The target was RNA polymerase sigma-B factor from Glycomyces.

Target sequence: MLVQHLPVPSTPTRADEFTPLLAQLQGLADGDPRAGLVREEVVIAAVPLLHHIAYRFTGRGLPQDQLLEIAAAALNAAVDRFTQARSGDFLAYAVPRIADELRRRCHTES

Starting nanobody, numbered sequentially: QVQLVESGGGLVQAGGSLRLSCAASGFTLSSALAYWYRQAPGKEREWVAAISGTSSLTRYADSVKGRFTISRDNAKNTVYLQMNSLKPEDTAVYYCNVMEYDGGTSYTSYWGQGTQVTVSA

Folding the sequences together gives this model.
């Protein structure tokens, strides 16, 4: 299946998975305890992407599970900074920022 | 203290099925992300499946899609992995993992000890 091996930004279905979750998170008041649950669902929706990005950092002194933890935290930071006024493509915004944080952590902690 | 204990591994012929369990203690699974990982000899640990705290969303590695199903039973504080149509390349130690958001800047992981799955040709 050709689609199985394409990078996440090239599959429209994955972009569609984030839109309702981001809208749900945006609709919650500051400090709403449900925000944590929605953030966990964002992380789950992104797991194939996070794995793909983190794989590029394998062997740089951090184990895969720690790379995934760092990537998930970076994803949440990207969610917090993303606005509707940007390109409208959350993955295009988030992917470079996740990669940059992984690079930084590998450099600092290795 | 948090403990995750996997069980249900064993030896099975190709095409067979196994159901893995991950029982949690010292921690309530209903609000936490749960994962299955596996590690074959001489290879890096790889992600297999994920489930949200509400069970509303699941994800699978491409290599197991359509064959494996992750689920949870909050009453038993347990996560499951139903493995069908097993292949020899599924042979590995399977690990349960829970990722908990610290409310700030990071996640913390808890791991089980692993359970061996061996699939014979």
């Amino acid at each position: 299946m050709l689609v199985q091996h394409l990078p996440v930004p090239s599959t429209p279905t994955r972009a569609d998975e984030f839109t309702p979750l981001l809208a749900q998170l945006q609709g919650l008041a500051d400090g709403d305890p449900r925000a944590g649950l929605v953030r966990e669902e964002v992380v789950i929706a992104a797991v194939p992407l996070l794995h793909h990005i983190a794989y590029r950092f394998t062997g740089r002194g951090l184990p895969q599970d720690q790379l995934l933890e760092i990537a998930a935290a970076a994803l949440n930071a990207a969610v917090d900074r993303f606005t509707q006024a940007r390109s409208g493509d959350f993955l295009a915004y988030a992917v470079p920022r996740i990669a940059d944080e992984l690079r930084r952590r590998c450099h600092t902690e290795s | 203290q948090v403990q995750l204990v996997e069980s249900g591994g064993g030896l099975v012929q190709a095409g067979g099925s196994l159901r893995l369990s991950c029982a949690a203690s010292g921690f309530t699974l209903s609000s936490a992300l749960a994962y299955w990982y596996r590690q074959a000899p001489g290879k890096e640990r790889e992600w297999v499946a994920a489930i949200s705290g509400t069970s509303s969303l699941t994800r699978y590695a491409d290599s197991v899609k359509g064959r494996f199903t992750i689920s949870r039973d909050n009453a038993k504080n347990t996560v499951y992995l139903q493995m069908n149509s097993l292949k020899p390349e599924d042979t590995a130690v399977y690990y349960c993992n829970v990722m908990e958001y610290d409310g700030g800047t990071s996640y913390t992981s808890y791991w089980g000890q692993g359970t061996q799955v061996t699939v014979s040709a």

All structures and binding effects described here were computed, and however reasonable they seem, none was measured.

The first design changed R to L at position 59 and Y to K at position 107, and predicted binding was far weaker than for the starting nanobody, which remained the reference. The binder's R59, in CDR2, had formed a salt bridge with target E17 and rested against I44. Its Y107, in CDR3, had covered target E69, A72 and A73 and hydrogen-bonded to N76. No reliable pose emerged for the variant, so either substitution could have been responsible.

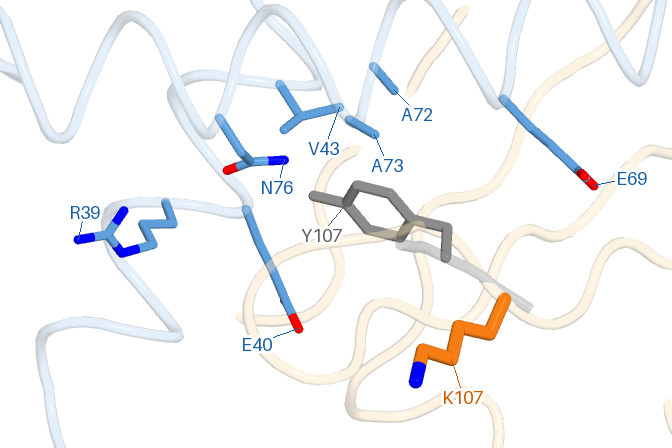
Y to K at position 107 near target E69, A72, A73 and N76, with the old side chain gray, the new one orange and target residues blue. Here and below, any dashes link polar atoms that lie close in one sampled model; the text goes by what most predictions agree on, which may be fewer bonds.

Changing Y to F at position 101 and T to L at position 105, both in CDR3, gave a predicted loss. Neither residue at 101 touched the target steadily. T105 had grazed target A73, and leucine also brushed N76 and D80. Such faint contacts did not explain the result.

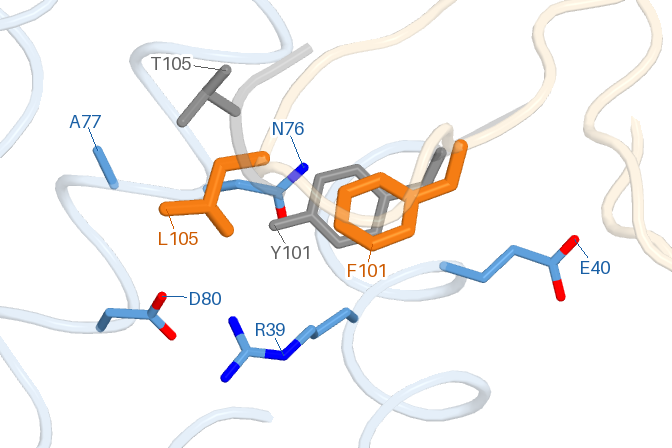
T to L at position 105 and Y to F at position 101, with target N76, A77 and D80.

With T to F at position 54 and Y to E at position 107, the predicted loss was large. The variant could not be placed with confidence. T54, in CDR2, had made no lasting contact, whereas glutamate at 107 removed a well-packed ring and may have been repelled by target E69.

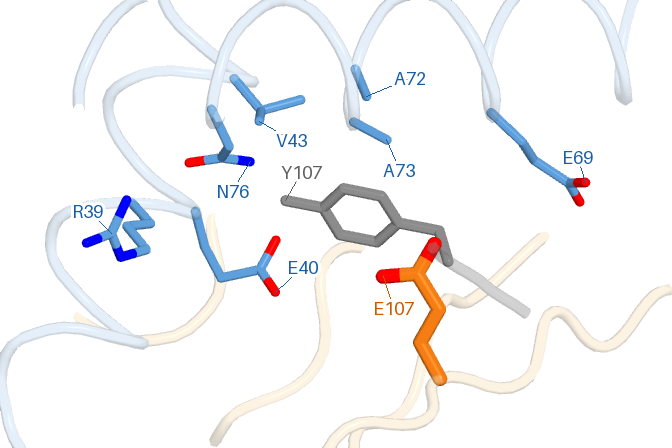
Y to E at position 107, overlaid on the earlier pose, with target E69, A72, A73 and N76.

The next design combined L to V at position 57 with G to S at position 104, for a large predicted gain. Valine, in CDR2, kept leucine's packing against target E41 and I44, while position 104, in CDR3, still lacked steady contact. Binder Y35, A50 and S56 gained packing against target I44, V47 and E41, respectively. The shorter side chain may have let its neighbors settle closer, although the substitutions were not tested separately. Both were carried into the new reference.

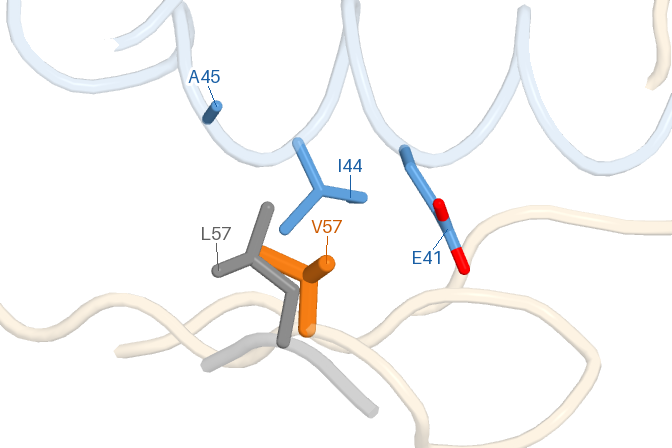
L to V at position 57, with target E41, I44 and A45.

Predicted binding became much weaker with G to Y at position 53 and M to A at position 99. The backbone of G53, in CDR2, had hydrogen-bonded to target E40, which tyrosine only skimmed. Alanine gave up the light touch of M99, in CDR3, on target L68 and A72. Some contacts formed elsewhere, but binder Y37 lost its hydrogen bond to target H51. The bulky ring may have displaced CDR2.

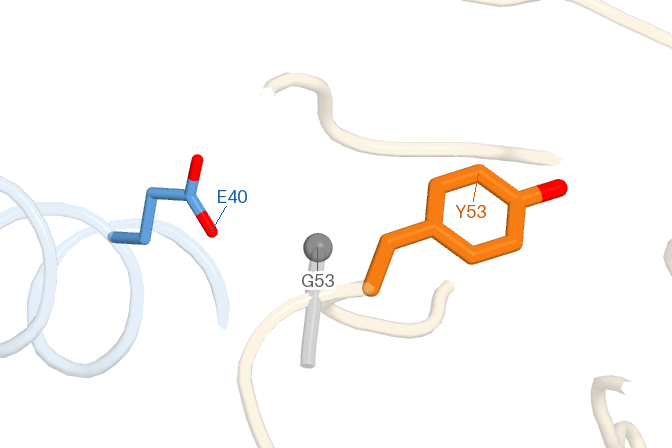
G to Y at position 53, with target E40.

Substituting A to Y at position 32 and S to R at position 52 produced a large predicted loss. A32, in CDR1, had just reached target E40, and S52, in CDR2, had grazed E40 and I44. No dependable pose remained. Arginine might have complemented the nearby glutamates, but perhaps there was too little room for the larger side chains.

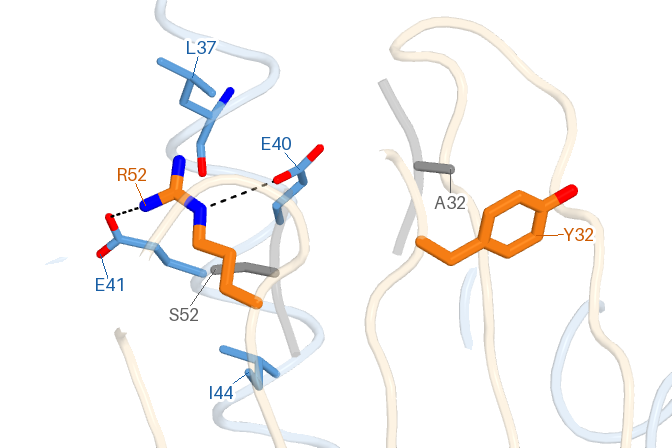
S to R at position 52 and A to Y at position 32, with target L37, E40, E41 and I44.

A design with S to R at both positions 106 and 109 had weaker predicted binding. Position 106 lost its faint contact with target A73. S109, in CDR3, had hydrogen-bonded to target E69 through both backbone and side chain. Arginine kept the backbone bond and lay against target D65, L68 and E69, but formed no salt bridge. The broader contact apparently did not replace a well-placed hydroxyl.

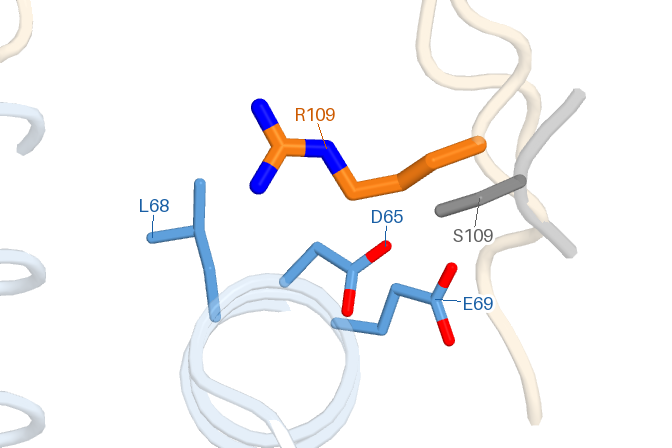
S to R at position 109, with target D65, L68 and E69.

Pairing Y to I at position 107 with S to E at position 109 left predicted binding far weaker. The model found no convincing pose. Isoleucine could not supply tyrosine's hydrogen bond to target N76, and glutamate probably brought like charges together where serine had bonded to target E69.

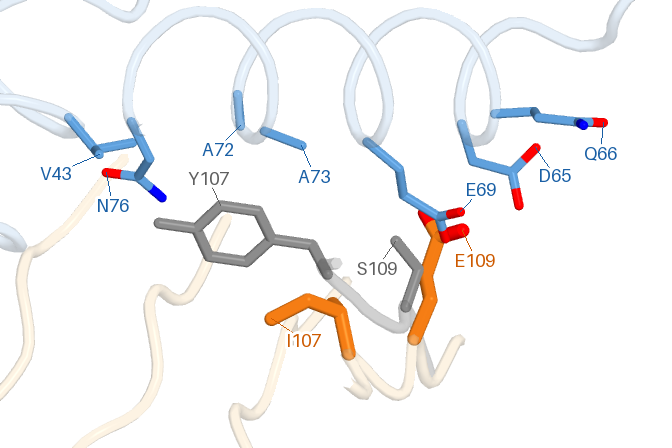
Y to I at position 107 and S to E at position 109, overlaid on the earlier pose, with target D65, E69, A72, A73 and N76.

A large predicted loss followed L to F at position 33 and S to D at position 109. L33, in CDR1, had nestled against target E40, V43 and I44. The binder now docked differently, with F33 against target L21, Q24, L37, V38 and E41, and D109 in a salt bridge with target R34. The move suggested that the original site tolerated the added bulk, the negative charge, or both, poorly.

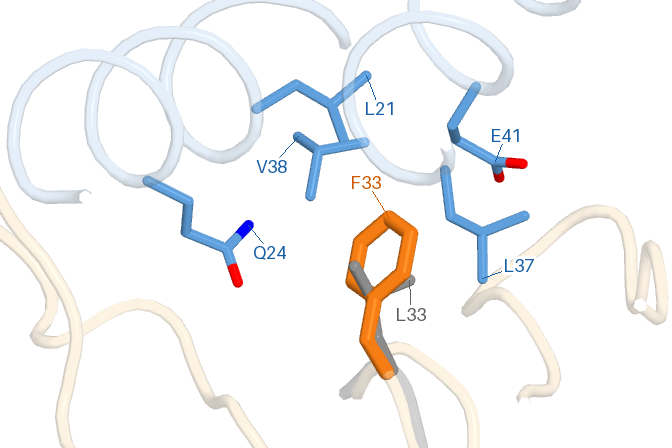
L to F at position 33, with the old binder overlaid on the new pose, beside target L21, Q24, L37, V38 and E41.

Changing Y to F at position 107 and S to A at position 109 made predicted binding much weaker. Each substitution removed only a hydroxyl. F107 still covered target A72 and A73 but lost the N76 hydrogen bond and the E69 packing. A109 retained packing and the backbone bond to target E69, without the side-chain bond. Other contacts shifted: binder Y101 bonded to target N76, while binder Y37 lost its bond to H51. At least one of the two hydroxyls therefore seemed important.

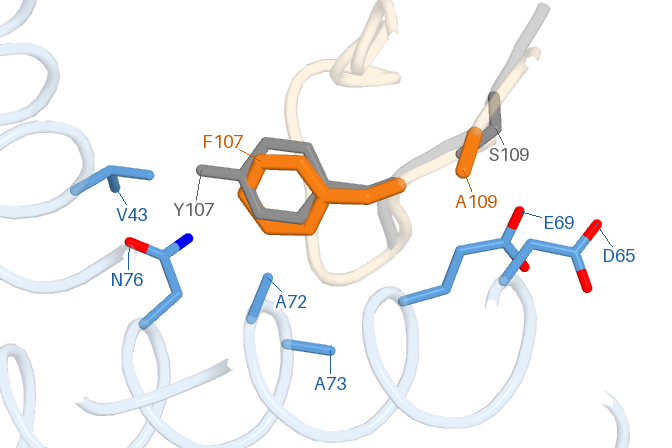
Y to F at position 107 and S to A at position 109, with target E69, A72, A73 and N76.

For T to W at position 54 with T to D at position 105, the predicted loss was large. The threonines had only brushed the target, T54 at L37 and E40 and T105 at A73. Without a trustworthy pose the cause stayed uncertain, though tryptophan may have crowded the interface and aspartate added negative charge near an acidic surface.

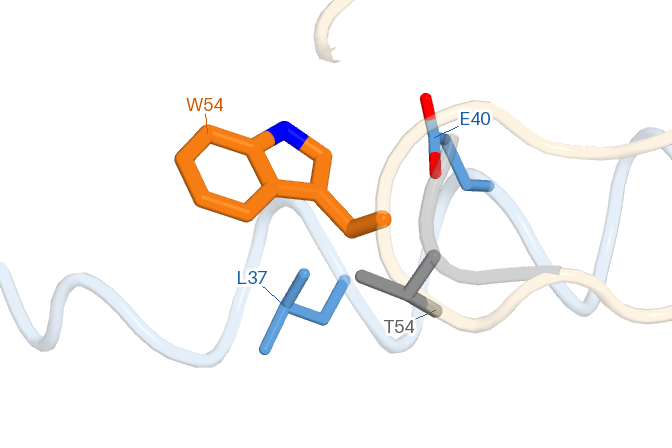
T to W at position 54, with target L37 and E40.

The combination of G to S at position 53 and S to T at position 56 brought a predicted loss. S53 kept the backbone bond to target E40 and added one from its side chain. S56, however, had hydrogen-bonded to and packed against target E41, which threonine scarcely touched. Its extra methyl may have misdirected the hydroxyl. Binder Y35, R59 and Y101 also lost some packing.

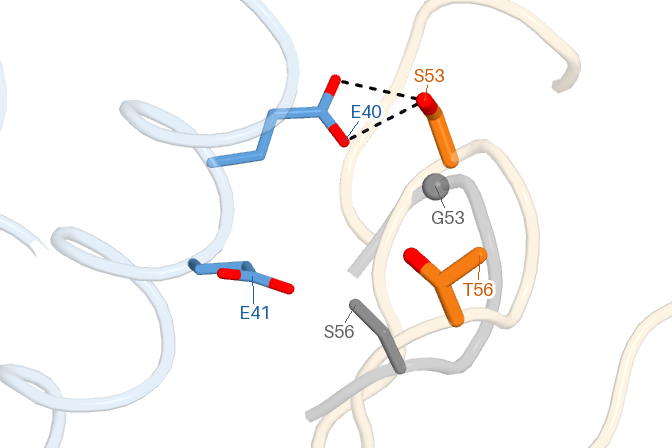
G to S at position 53 and S to T at position 56, with target E40 and E41.

Predicted binding was far weaker after L to Y at position 33 and Y to R at position 107. No pose could be assigned reliably. Tyrosine may have been too large for leucine's place against target V43 and I44, and arginine, though opposite in charge to target E69, offered no aromatic ring to cover A72 and A73.

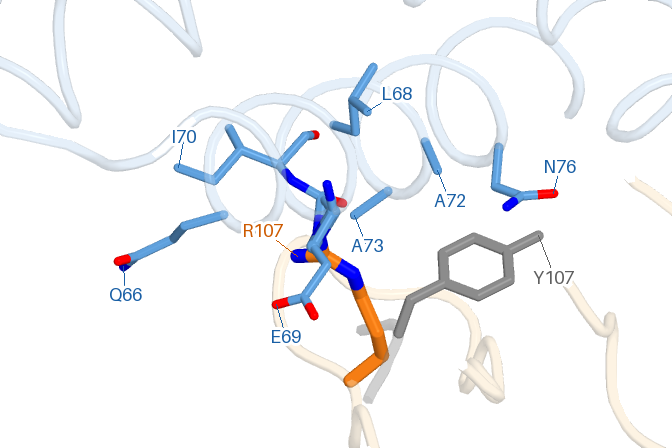
Y to R at position 107, with target E69, A72, A73 and N76.

The design carrying Y to D at position 107 and S to T at position 109 showed a large predicted loss. Its placement was also unresolved. Threonine preserved a hydroxyl, but aspartate was probably too short to take over tyrosine's packing and poorly suited to lie near target E69.

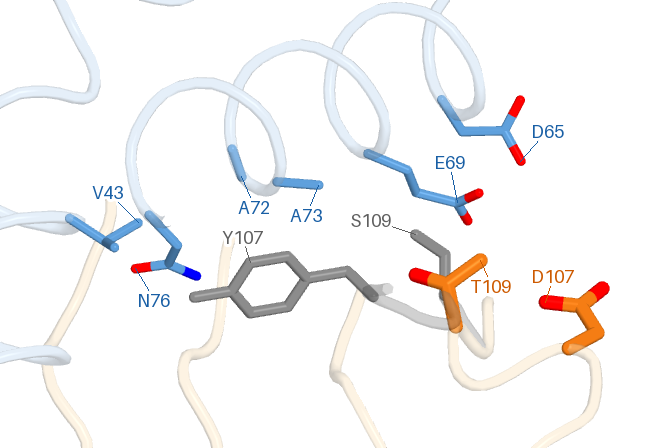
Y to D at position 107 and S to T at position 109, overlaid on the earlier pose, with target E69, A72, A73 and N76.

With T to S at position 54 and R to N at position 59, predicted binding was essentially unchanged, and the reference stood. S54 grazed target L37 and E40 as threonine had. N59 gave up arginine's salt bridge to target E17 and its packing on A45 and P48, but stayed against I44 and hydrogen-bonded to the backbone of I44 and A45. These bonds may have offset the missing salt bridge.

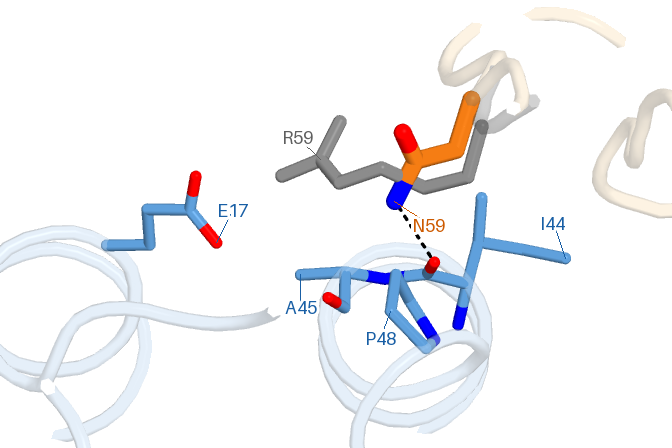
R to N at position 59, with target E17, I44, A45 and P48.

Combining A to G at position 34 with R to N at position 59 yielded a predicted gain. N59 again exchanged the salt bridge for bonds to the backbone of target I44 and A45. Position 34, in CDR1, had no steady contact before or after, and some packing disappeared elsewhere, so the contacts did not account for the gain. The contrast with the preceding design hinted at an indirect effect of glycine. Both substitutions entered the reference.

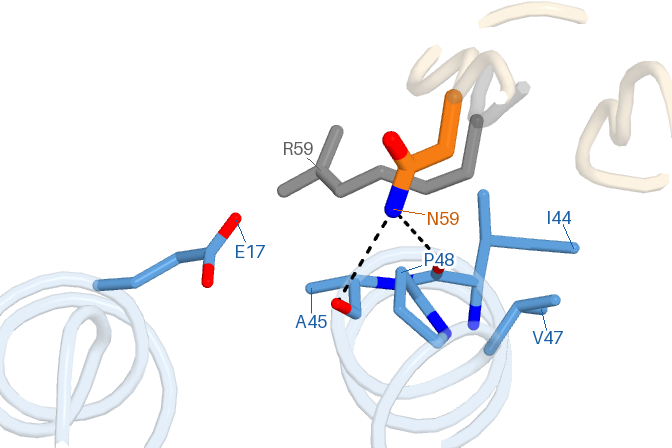
R to N at position 59, with target E17, I44, A45, V47 and P48.

Predicted binding grew stronger with G to S at position 53 and V to A at position 57. S53 again bonded to target E40 through backbone and side chain, this time with binder S56 left in place. A57 still packed against target E41 and I44, although binder A50 lost its packing on I44. The extra hydrogen bond and smaller side chain may each have helped, and both substitutions were kept.

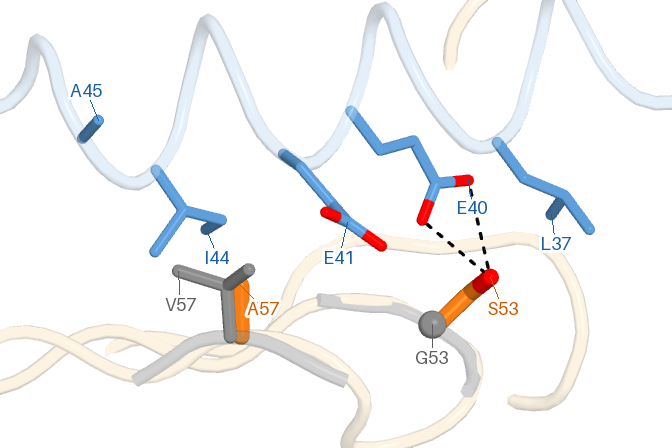
V to A at position 57 and G to S at position 53, with target E40, E41, I44 and A45.

This design was the best overall, with far stronger predicted binding than the start and a confidently modelled interface. It differed from the start by G34, S53, A57, N59 and S104.

Final sequence: QVQLVESGGGLVQAGGSLRLSCAASGFTLSSALGYWYRQAPGKEREWVAAISSTSSATNYADSVKGRFTISRDNAKNTVYLQMNSLKPEDTAVYYCNVMEYDGSTSYTSYWGQGTQVTVSA

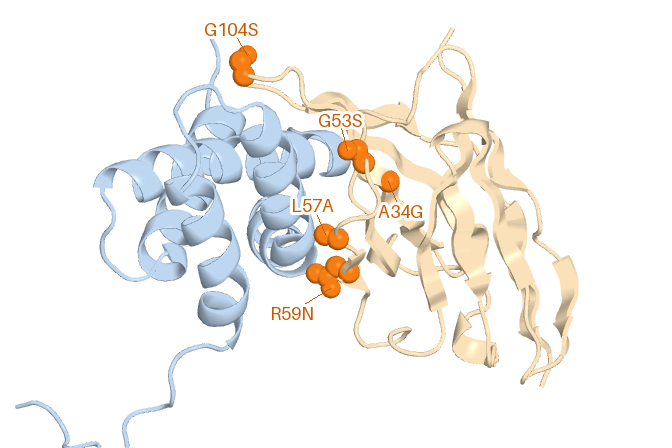
The final complex, with the target pale blue, the binder pale orange and side chains that differ from the start as orange spheres.

The predictions favored a binder that covered the target's nonpolar helical surfaces and met its glutamates with small hydroxyl groups. Around target V43, I44, V47, P48 and H51, this meant hydrophobic packing from binder L33, Y35 and W47, with Y37 bonding to H51. In CDR2, it meant serines at 53 and 56 for target E40 and E41, a small nonpolar residue at 57, and asparagine at 59 to reach the target backbone, although arginine served comparably. On the other helix, the favored arrangement was binder Y107 across target A72 and A73 and bonded to N76, S109 bonded to E69, and W111 against D65.

The predictions disfavored bulky residues at binder positions 32, 33 and 52 to 54, threonine at 56, new acidic residues in CDR3, and every tested replacement of Y107 or S109. Because substitutions always came in pairs, these preferences described a pattern across designs, with each position's individual share unresolved.